# Design review: a minibinder for the UPF0538 protein C2orf76 homolog

The target is the UPF0538 protein C2orf76 homolog from Deuterostomia, possibly a single domain of it. Its binding site combines a proline-rich stretch at the start of a helix with neighbouring strand and loop residues, several of them polar or basic.

Target sequence: MAAEEATLTVRLIRSFEHRNFKPVVYHGVNLHQTVKEFIIFLKQDVPLRTSLPPPLRNYKYDTLKILHQAHKAKTNELVLGLEDDDTLLLKEDRTLKDSGVASETEIAFFCGEDYKRYKANPISSW

Starting binder, 66 residues: SNYEGYDPMEVKYMREIEELERMMERAQQRIAARYSEEDAAEFRELLWFREEAKRELREYQARKAQ

Predicted starting complex, target first:
Amino acid sequence: MAAEEATLTVRLIRSFEHRNFKPVVYHGVNLHQTVKEFIIFLKQDVPLRTSLPPPLRNYKYDTLKILHQAHKAKTNELVLGLEDDDTLLLKEDRTLKDSGVASETEIAFFCGEDYKRYKANPISSW
Amino acid sequence: SNYEGYDPMEVKYMREIEELERMMERAQQRIAARYSEEDAAEFRELLWFREEAKRELREYQARKAQ
Repeated sequence: MAAEEATLTVRLIRSFEHRNFKPVVYHGVNLHQTVKEFIIFLKQDVPLRTSLPPPLRNYKYDTLKILHQAHKAKTNELVLGLEDDDTLLLKEDRTLKDSGVASETEIAFFCGEDYKRYKANPISSW
Repeated sequence: SNYEGYDPMEVKYMREIEELERMMERAQQRIAARYSEEDAAEFRELLWFREEAKRELREYQARKAQ
């Protein structure tokens, strides 16, 4: 099988409320791997990135969502668009390609429980 | 050692605080050499994380002591 590889930007989102996020660029990402395989890779790689502050490096990321292009073009307050979860949340049993990931796609990586909590009350602090 | 008598969670926060302080010092040295908004923003973010880690450590220790 010919490897279809892409360069992806992964936006690590530690806190939606406090907007603690950092992009990490990954080259040569095999698009035919499953989302589950990619999550496992990210969980192993991110802790090794010593340029990241420890709270961003050591957080419990478990969920991927494609960043919509419109949010990418805005300088607005949200670090991740809250709509289109049915389409943009990546499902672990699908490949990256089948999930709509292509070269230059930006993907958010975050704690799903934090996202659920934030969606319920996106402005109020806890 | 410096961490004798602390449990693993306390040590985790203490190590994070120490690393954040080292990163803050390095950012401050870059700012002193040549100011940039990128470095200033990095310093403010590191400061925020350090203060949060200190608060979390204090809260953990308080719960542990009850």

The binder's first helix lies against target P53, P54, P55 and R57. Its second helix shares the prolines and reaches target H18, N20, K22 and L56. All structures and changes in binding here are predictions, not measurements. Each design is built on and compared with the best so far, called the working design, and only improvements are carried forward.

## E19W

Binder E19, in the first helix, rests on target P54 and forms a salt bridge with target R57. With tryptophan here, predicted binding is greatly weakened relative to the start. No reliable pose emerges, but the lost charge pair and added bulk are plausible causes.

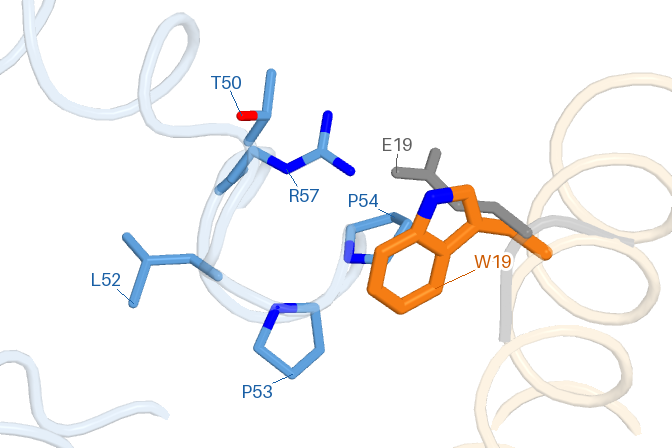
E19W near target P54 and R57, with the old side chain gray, the new one orange and target residues blue. Dashes in these pictures mark polar contacts in a single prediction; only those that persist from model to model count as bonds in the text.

## E19Q+M23I

E19Q neutralizes the partner of target R57, while M23I branches a side chain lying against target P53 and P54. The variant shows a large predicted affinity loss. Its placement is uncertain, and either mutation could be responsible.

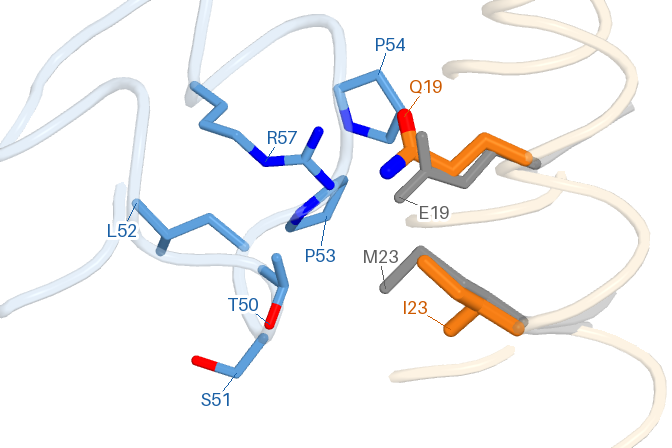
E19Q+M23I laid onto the earlier pose, beside target P53, P54 and R57.

## E52I

Binder E52, in the second helix, only grazes target R14. Predicted binding strength with isoleucine is lower than for the working design. There is no dependable pose, though an acid near arginine may help even without close contact.

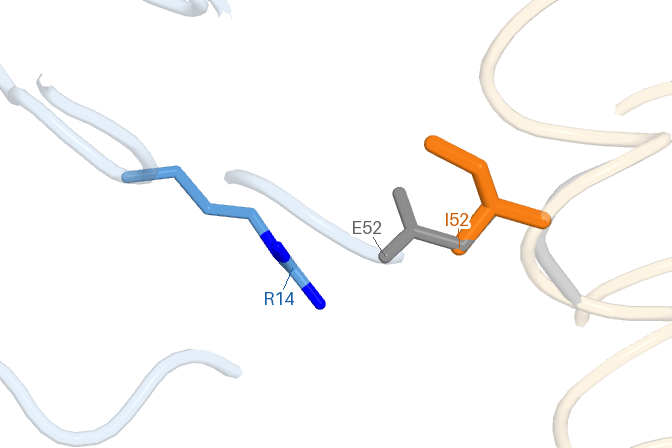
E52I laid onto the earlier pose, beside target R14.

## L46F

Binder L46, in the second helix, sits against target P53. With L46F, the binder is expected to hold the target less firmly. The new contacts are unresolved; a rigid ring may fit poorly in the space leucine fills.

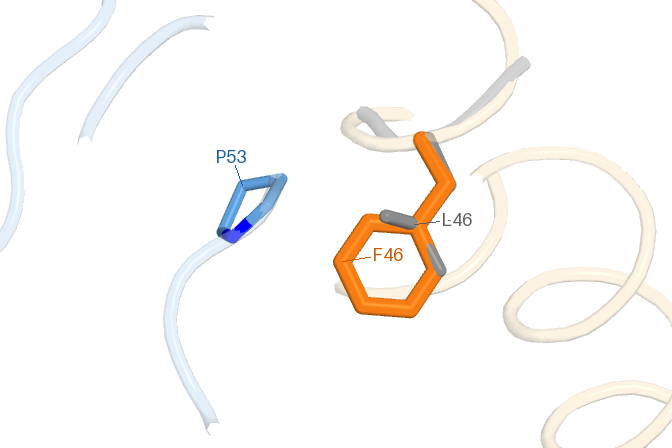
L46F beside target P53.

## M23I+F49Q

Binder M23 touches target P53 and P54, while F49, in the second helix, spans target N20, P53, P55 and L56. The pair is predicted to be strongly affinity-lowering. No clear pose results. Losing an aromatic ring from a largely nonpolar patch probably hurts, although M23I may contribute.

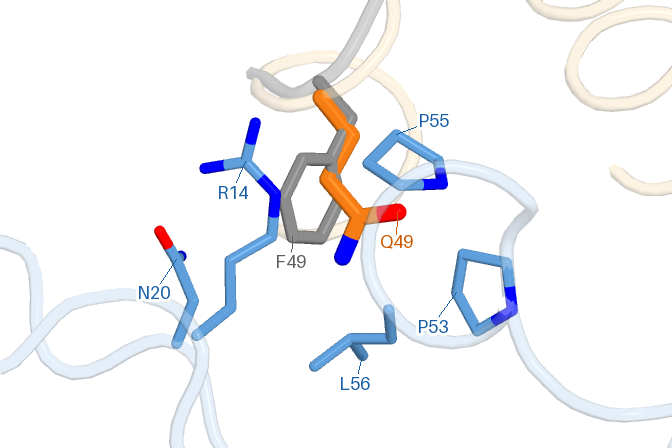
F49Q laid onto the earlier pose, among target N20, P53, P55 and L56.

## E45Q

Binder E45, in the second helix, forms a salt bridge with target K22. With glutamine, predicted binding improves, and this becomes the working design. Q45 trades the bridge for a hydrogen bond to the backbone of target F21. An amide can donate hydrogen bonds and is cheaper to bury than a charge, which may suit this spot.

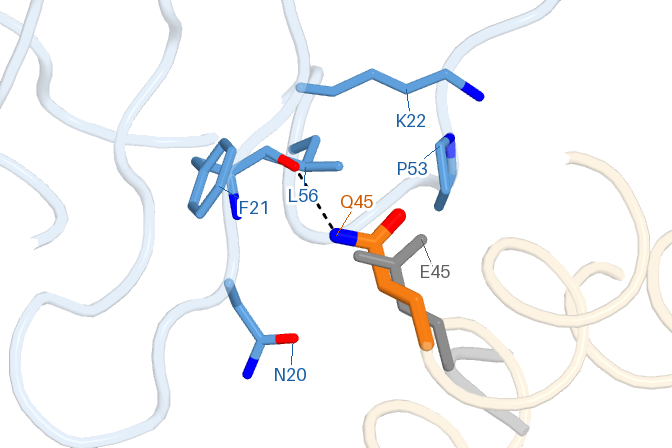
E45Q beside target N20, F21 and K22.

## E42R+Q45M+F49Y

In the second helix, E42 brushes target K22, Q45 bonds to target F21, and F49 covers its patch, now including target R14. The predicted result is a large affinity loss. Without a trustworthy pose, repulsion from target K22 and a buried tyrosine hydroxyl are only candidate explanations.

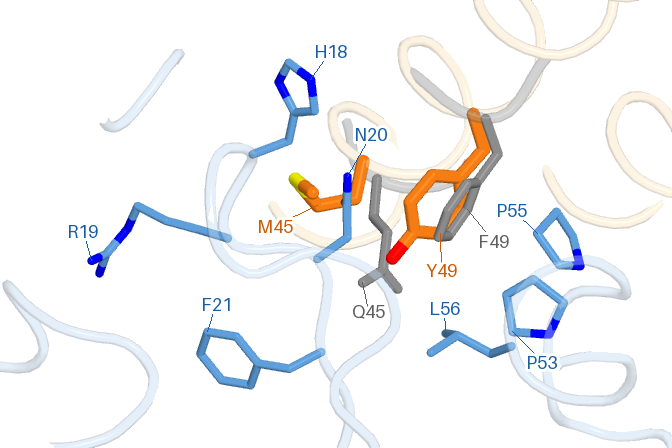
Q45M and F49Y laid onto the earlier pose, near target N20, F21 and L56.

## E19D+Q45L+F49V

These mutations shorten the acid paired with target R57, remove the amide bonded to target F21, and replace the ring over target P53 and P55. Computed binding strength is far lower than for the working design. The geometry is uncertain, but aspartate and valine may both fall short of their partners.

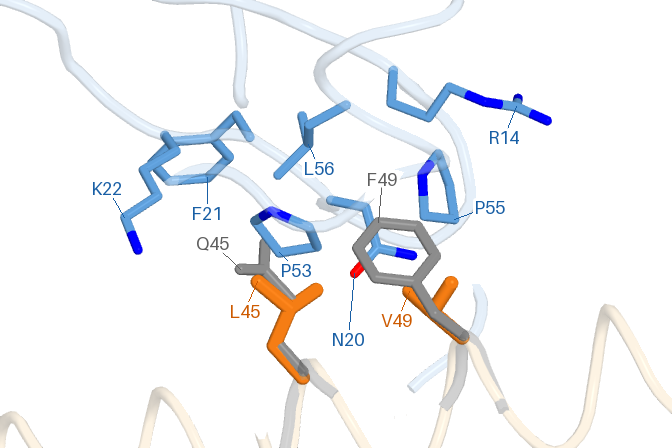
Q45L and F49V laid onto the earlier pose, near target F21, P53 and P55.

## F49M

Binder F49 contacts target R14, N20, P53, P55 and L56. With methionine, the binder is modelled to hold the target much less firmly. M49 keeps these partners except R14. Binder Q45 shifts its hydrogen bonding from target F21 to target N20 and the R19 backbone, and binder W48 gains target S15. Hydrophobicity alone seems insufficient here; the flat ring probably matters.

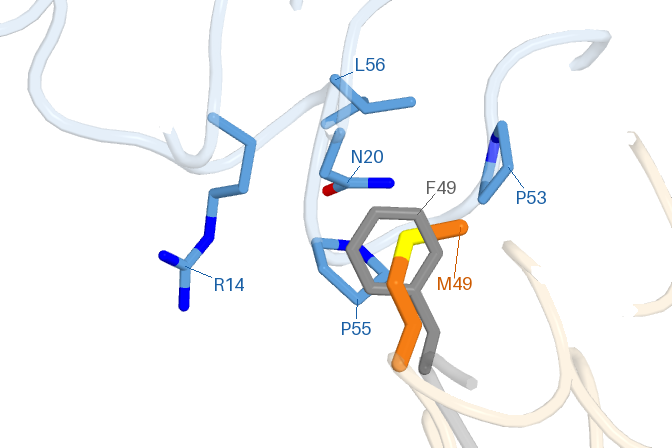
F49M among target R14, N20, P53, P55 and L56.

## E16D+W48F

Binder E16, in the first helix, touches target P54, and W48, in the second, lies against target H18 and N20. The pair is predicted to be affinity-enhancing and joins E45Q in the working design. Both smaller residues keep their contacts, and binder E52 gains a salt bridge with target R14. Less bulk may let the binder settle better, though neither mutation is tested alone.

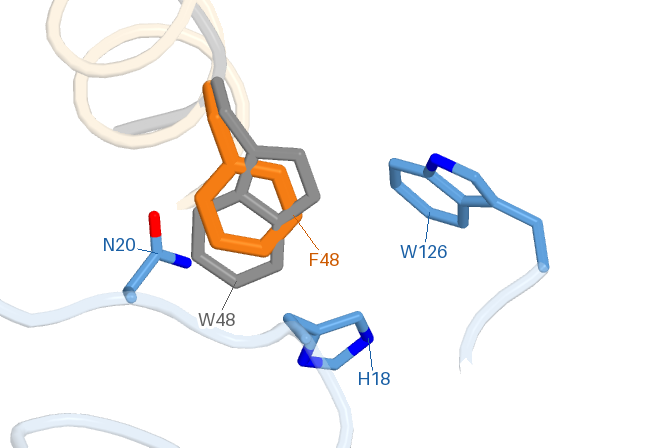
W48F beside target H18, N20 and W126.

## E42D+A53T

Neither E42 nor A53, both in the binder's second helix, has a steady target contact at this stage. Predicted binding is essentially unchanged, so the working design stands. D42 pairs with target K22 and T53 skims target P55, while binder E52 loses its bridge to target R14. One charge pair may offset the other.

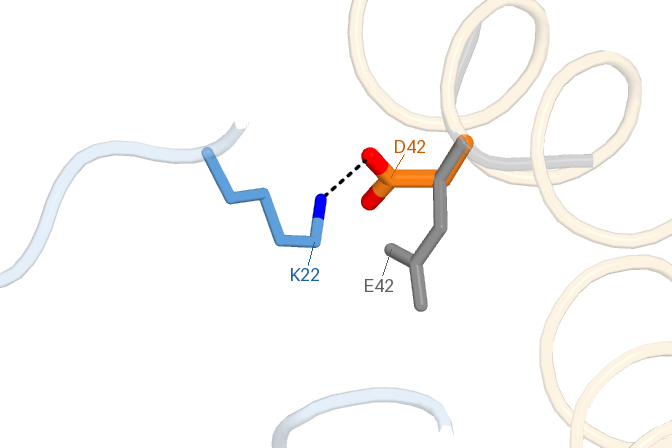
E42D beside target K22.

## L20V+L46K+E52T

Binder L20, in the first helix, covers target P54 and P55; L46 meets target P53, and E52 pairs with target R14. The variant gives a large loss in predicted affinity. It cannot be placed reliably, but reduced packing, a charge against proline and a missing salt bridge could all contribute.

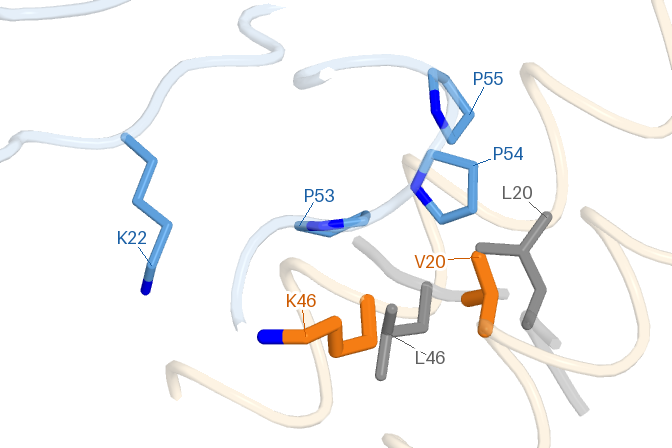
L20V and L46K near target K22, P53, P54 and P55.

## Q45N+F49W+K54W

Binder Q45 bonds to target F21, F49 fills the central patch, and K54, further along that helix, has no steady contact. Predicted binding strength falls far below that of the working design. N45 rests on target N20, W49 loses target P53, and W54 stays unengaged. Target R14 switches from binder E52 to binder E56, and binder E42 pairs with target K22. The larger ring may displace the helix.

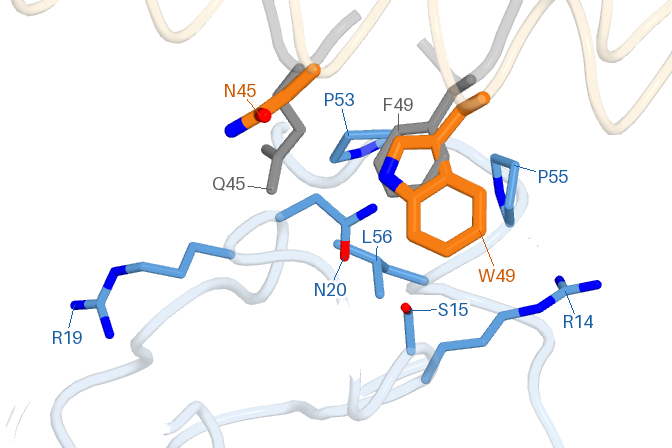
Q45N and F49W near target R14, N20, P53 and P55.

## E19Y+L20M+E52Q

This design replaces the acids paired with target R57 and R14, plus the leucine over target P54 and P55. The binder is expected to hold the target far less firmly. Y19 touches target P53 and P54 and hydrogen-bonds to the target backbone at T50, S51 and L52. M20 retains only target P55, Q52 grazes target R14, and binder M23 loses target P53. The new hydrogen bonds apparently cannot repay the lost bridges and packing.

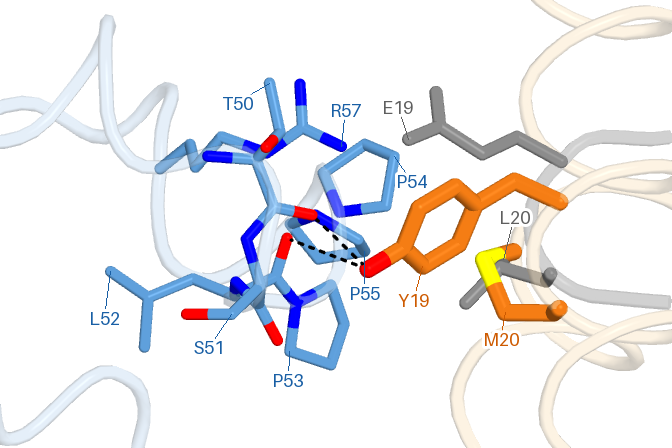
E19Y and L20M beside target T50 through P55 and R57.

## Q45D+R50Y+Q61R

Binder Q45 bonds to the target F21 backbone, while R50 and Q61, on the same helix, lack steady contacts. The combination is predicted to be sharply affinity-lowering. D45 touches target N20 and pairs with target K22; Y50 and R61 remain unengaged. Target R14 loses binder F49 and pairs with binder E56. An acid at binder position 45 again looks unfavorable, though it is not isolated here.

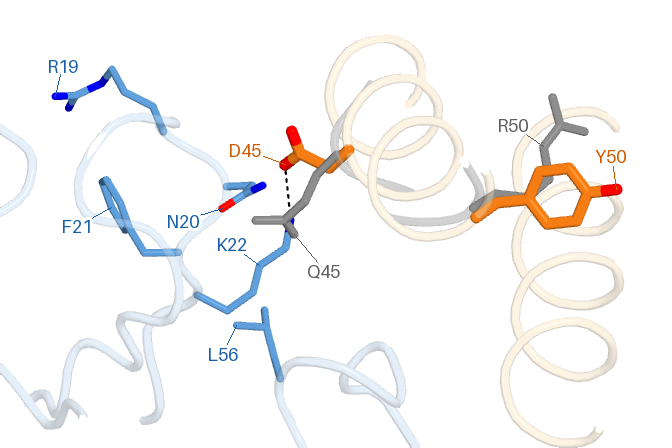
Q45D and R50Y with target N20, F21 and K22.

## D16W+Q28E+Q45M

Binder D16 touches target P54, Q28 in the first helix has no steady contact, and Q45 bonds to target F21. Predicted binding improves, and all three mutations enter the working design. W16 spreads across target P54, P55 and N58, M45 lies against target N20 and L56, and E28 stays unengaged. Binder E42 also pairs with target K22. Broader nonpolar packing probably helps, but no single mutation can take the credit.

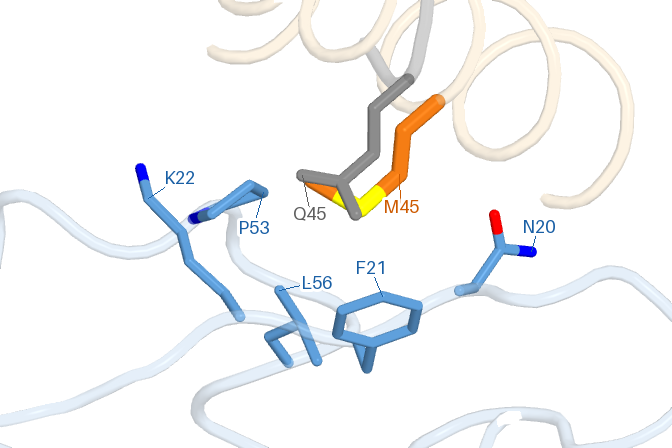
Q45M among target N20, F21, K22 and L56.

## E19N+L20Q+F48Y

Binder E19 pairs with target R57, L20 covers target P54 and P55, and F48 meets target H18 and N20. A large affinity loss is predicted. No convincing pose is available; losing the charge pair while placing a polar group against the prolines is a plausible cause.

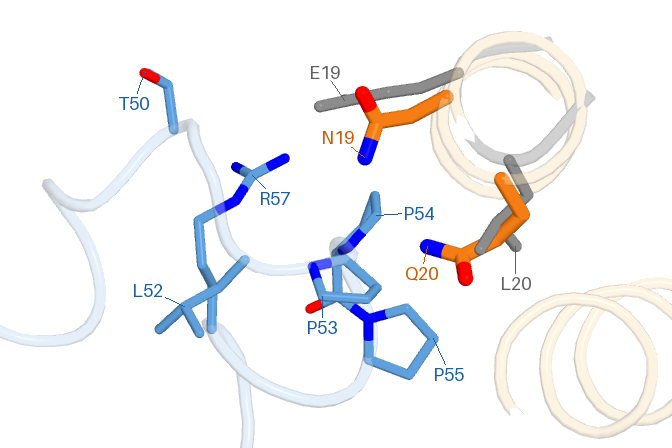
E19N and L20Q laid onto the earlier pose, near target P54, P55 and R57.

## W16L+E52W

Binder W16 spans target P54, P55 and N58, and E52 bridges to target R14. Modelled binding strength is far lower than for the working design. L16 loses target N58, W52 only brushes target R14 and P55, and binder L20 loses its packing against both prolines. Beyond removing a salt bridge, bulky W52 may disturb the fit.

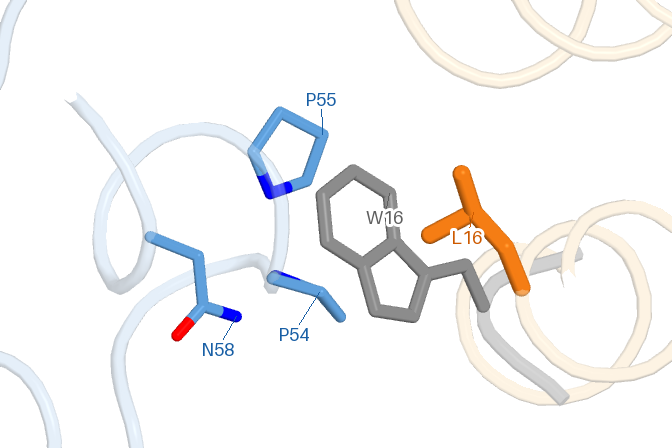
W16L beside target P54, P55 and N58.

## W16L+L20V

Binder W16 and L20 both cover target P54 and P55, with W16 also reaching target N58. With this pair, the binder is predicted to hold the target less firmly. L16 keeps only the prolines, and V20 scarcely reaches them, suggesting thinner packing. Since the previous design shares W16L and fares worse, E52W seems costlier than L20V.

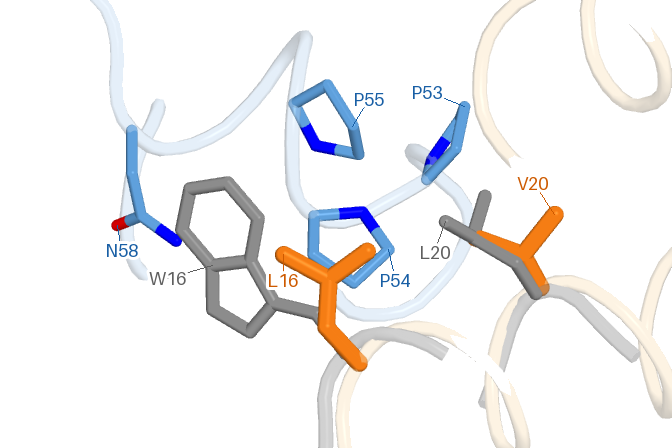
W16L+L20V beside target P53, P54, P55 and N58.

## The best design and what the target wants

The best design comes from D16W+Q28E+Q45M. Relative to the start it carries E16W+Q28E+E45M+W48F, has a confidently modelled interface, and is predicted to bind far better.

Final sequence: SNYEGYDPMEVKYMRWIEELERMMERAEQRIAARYSEEDAAEFRMLLFFREEAKRELREYQARKAQ

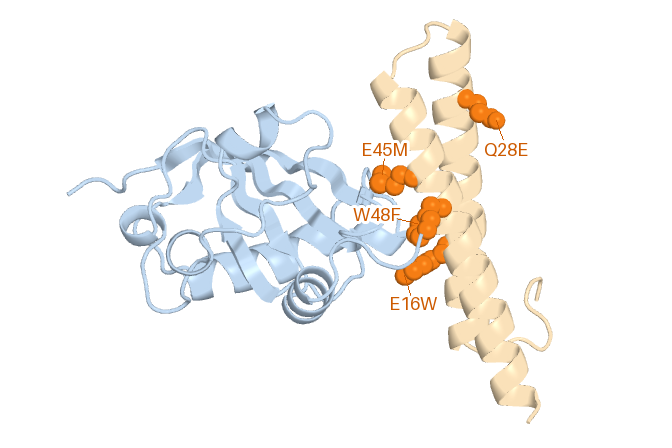
The final complex, with the target pale blue, the binder pale orange and side chains that differ from the start as orange spheres.

The predictions favor a close nonpolar fit around target P53, P54 and P55, supplied by binder W16, L20, M23, L46 and F49. Single mutations support phenylalanine over methionine at binder position 49 and leucine over phenylalanine at 46. Combined mutations suggest a large aromatic at 16, leucine at 20, and phenylalanine at 48 against target H18 and N20. Binder position 45 does best with a long, uncharged side chain, either glutamine or, in the best design, methionine.

Around this core, the predictions favor glutamates at binder positions 19 and 52, facing target R57 and R14. With weaker evidence, they also favor an acid at 42 facing target K22. They argue against removing these acids, placing an acid at 45, replacing F49, or putting shorter or polar side chains in place of the leucines that cover the target's prolines.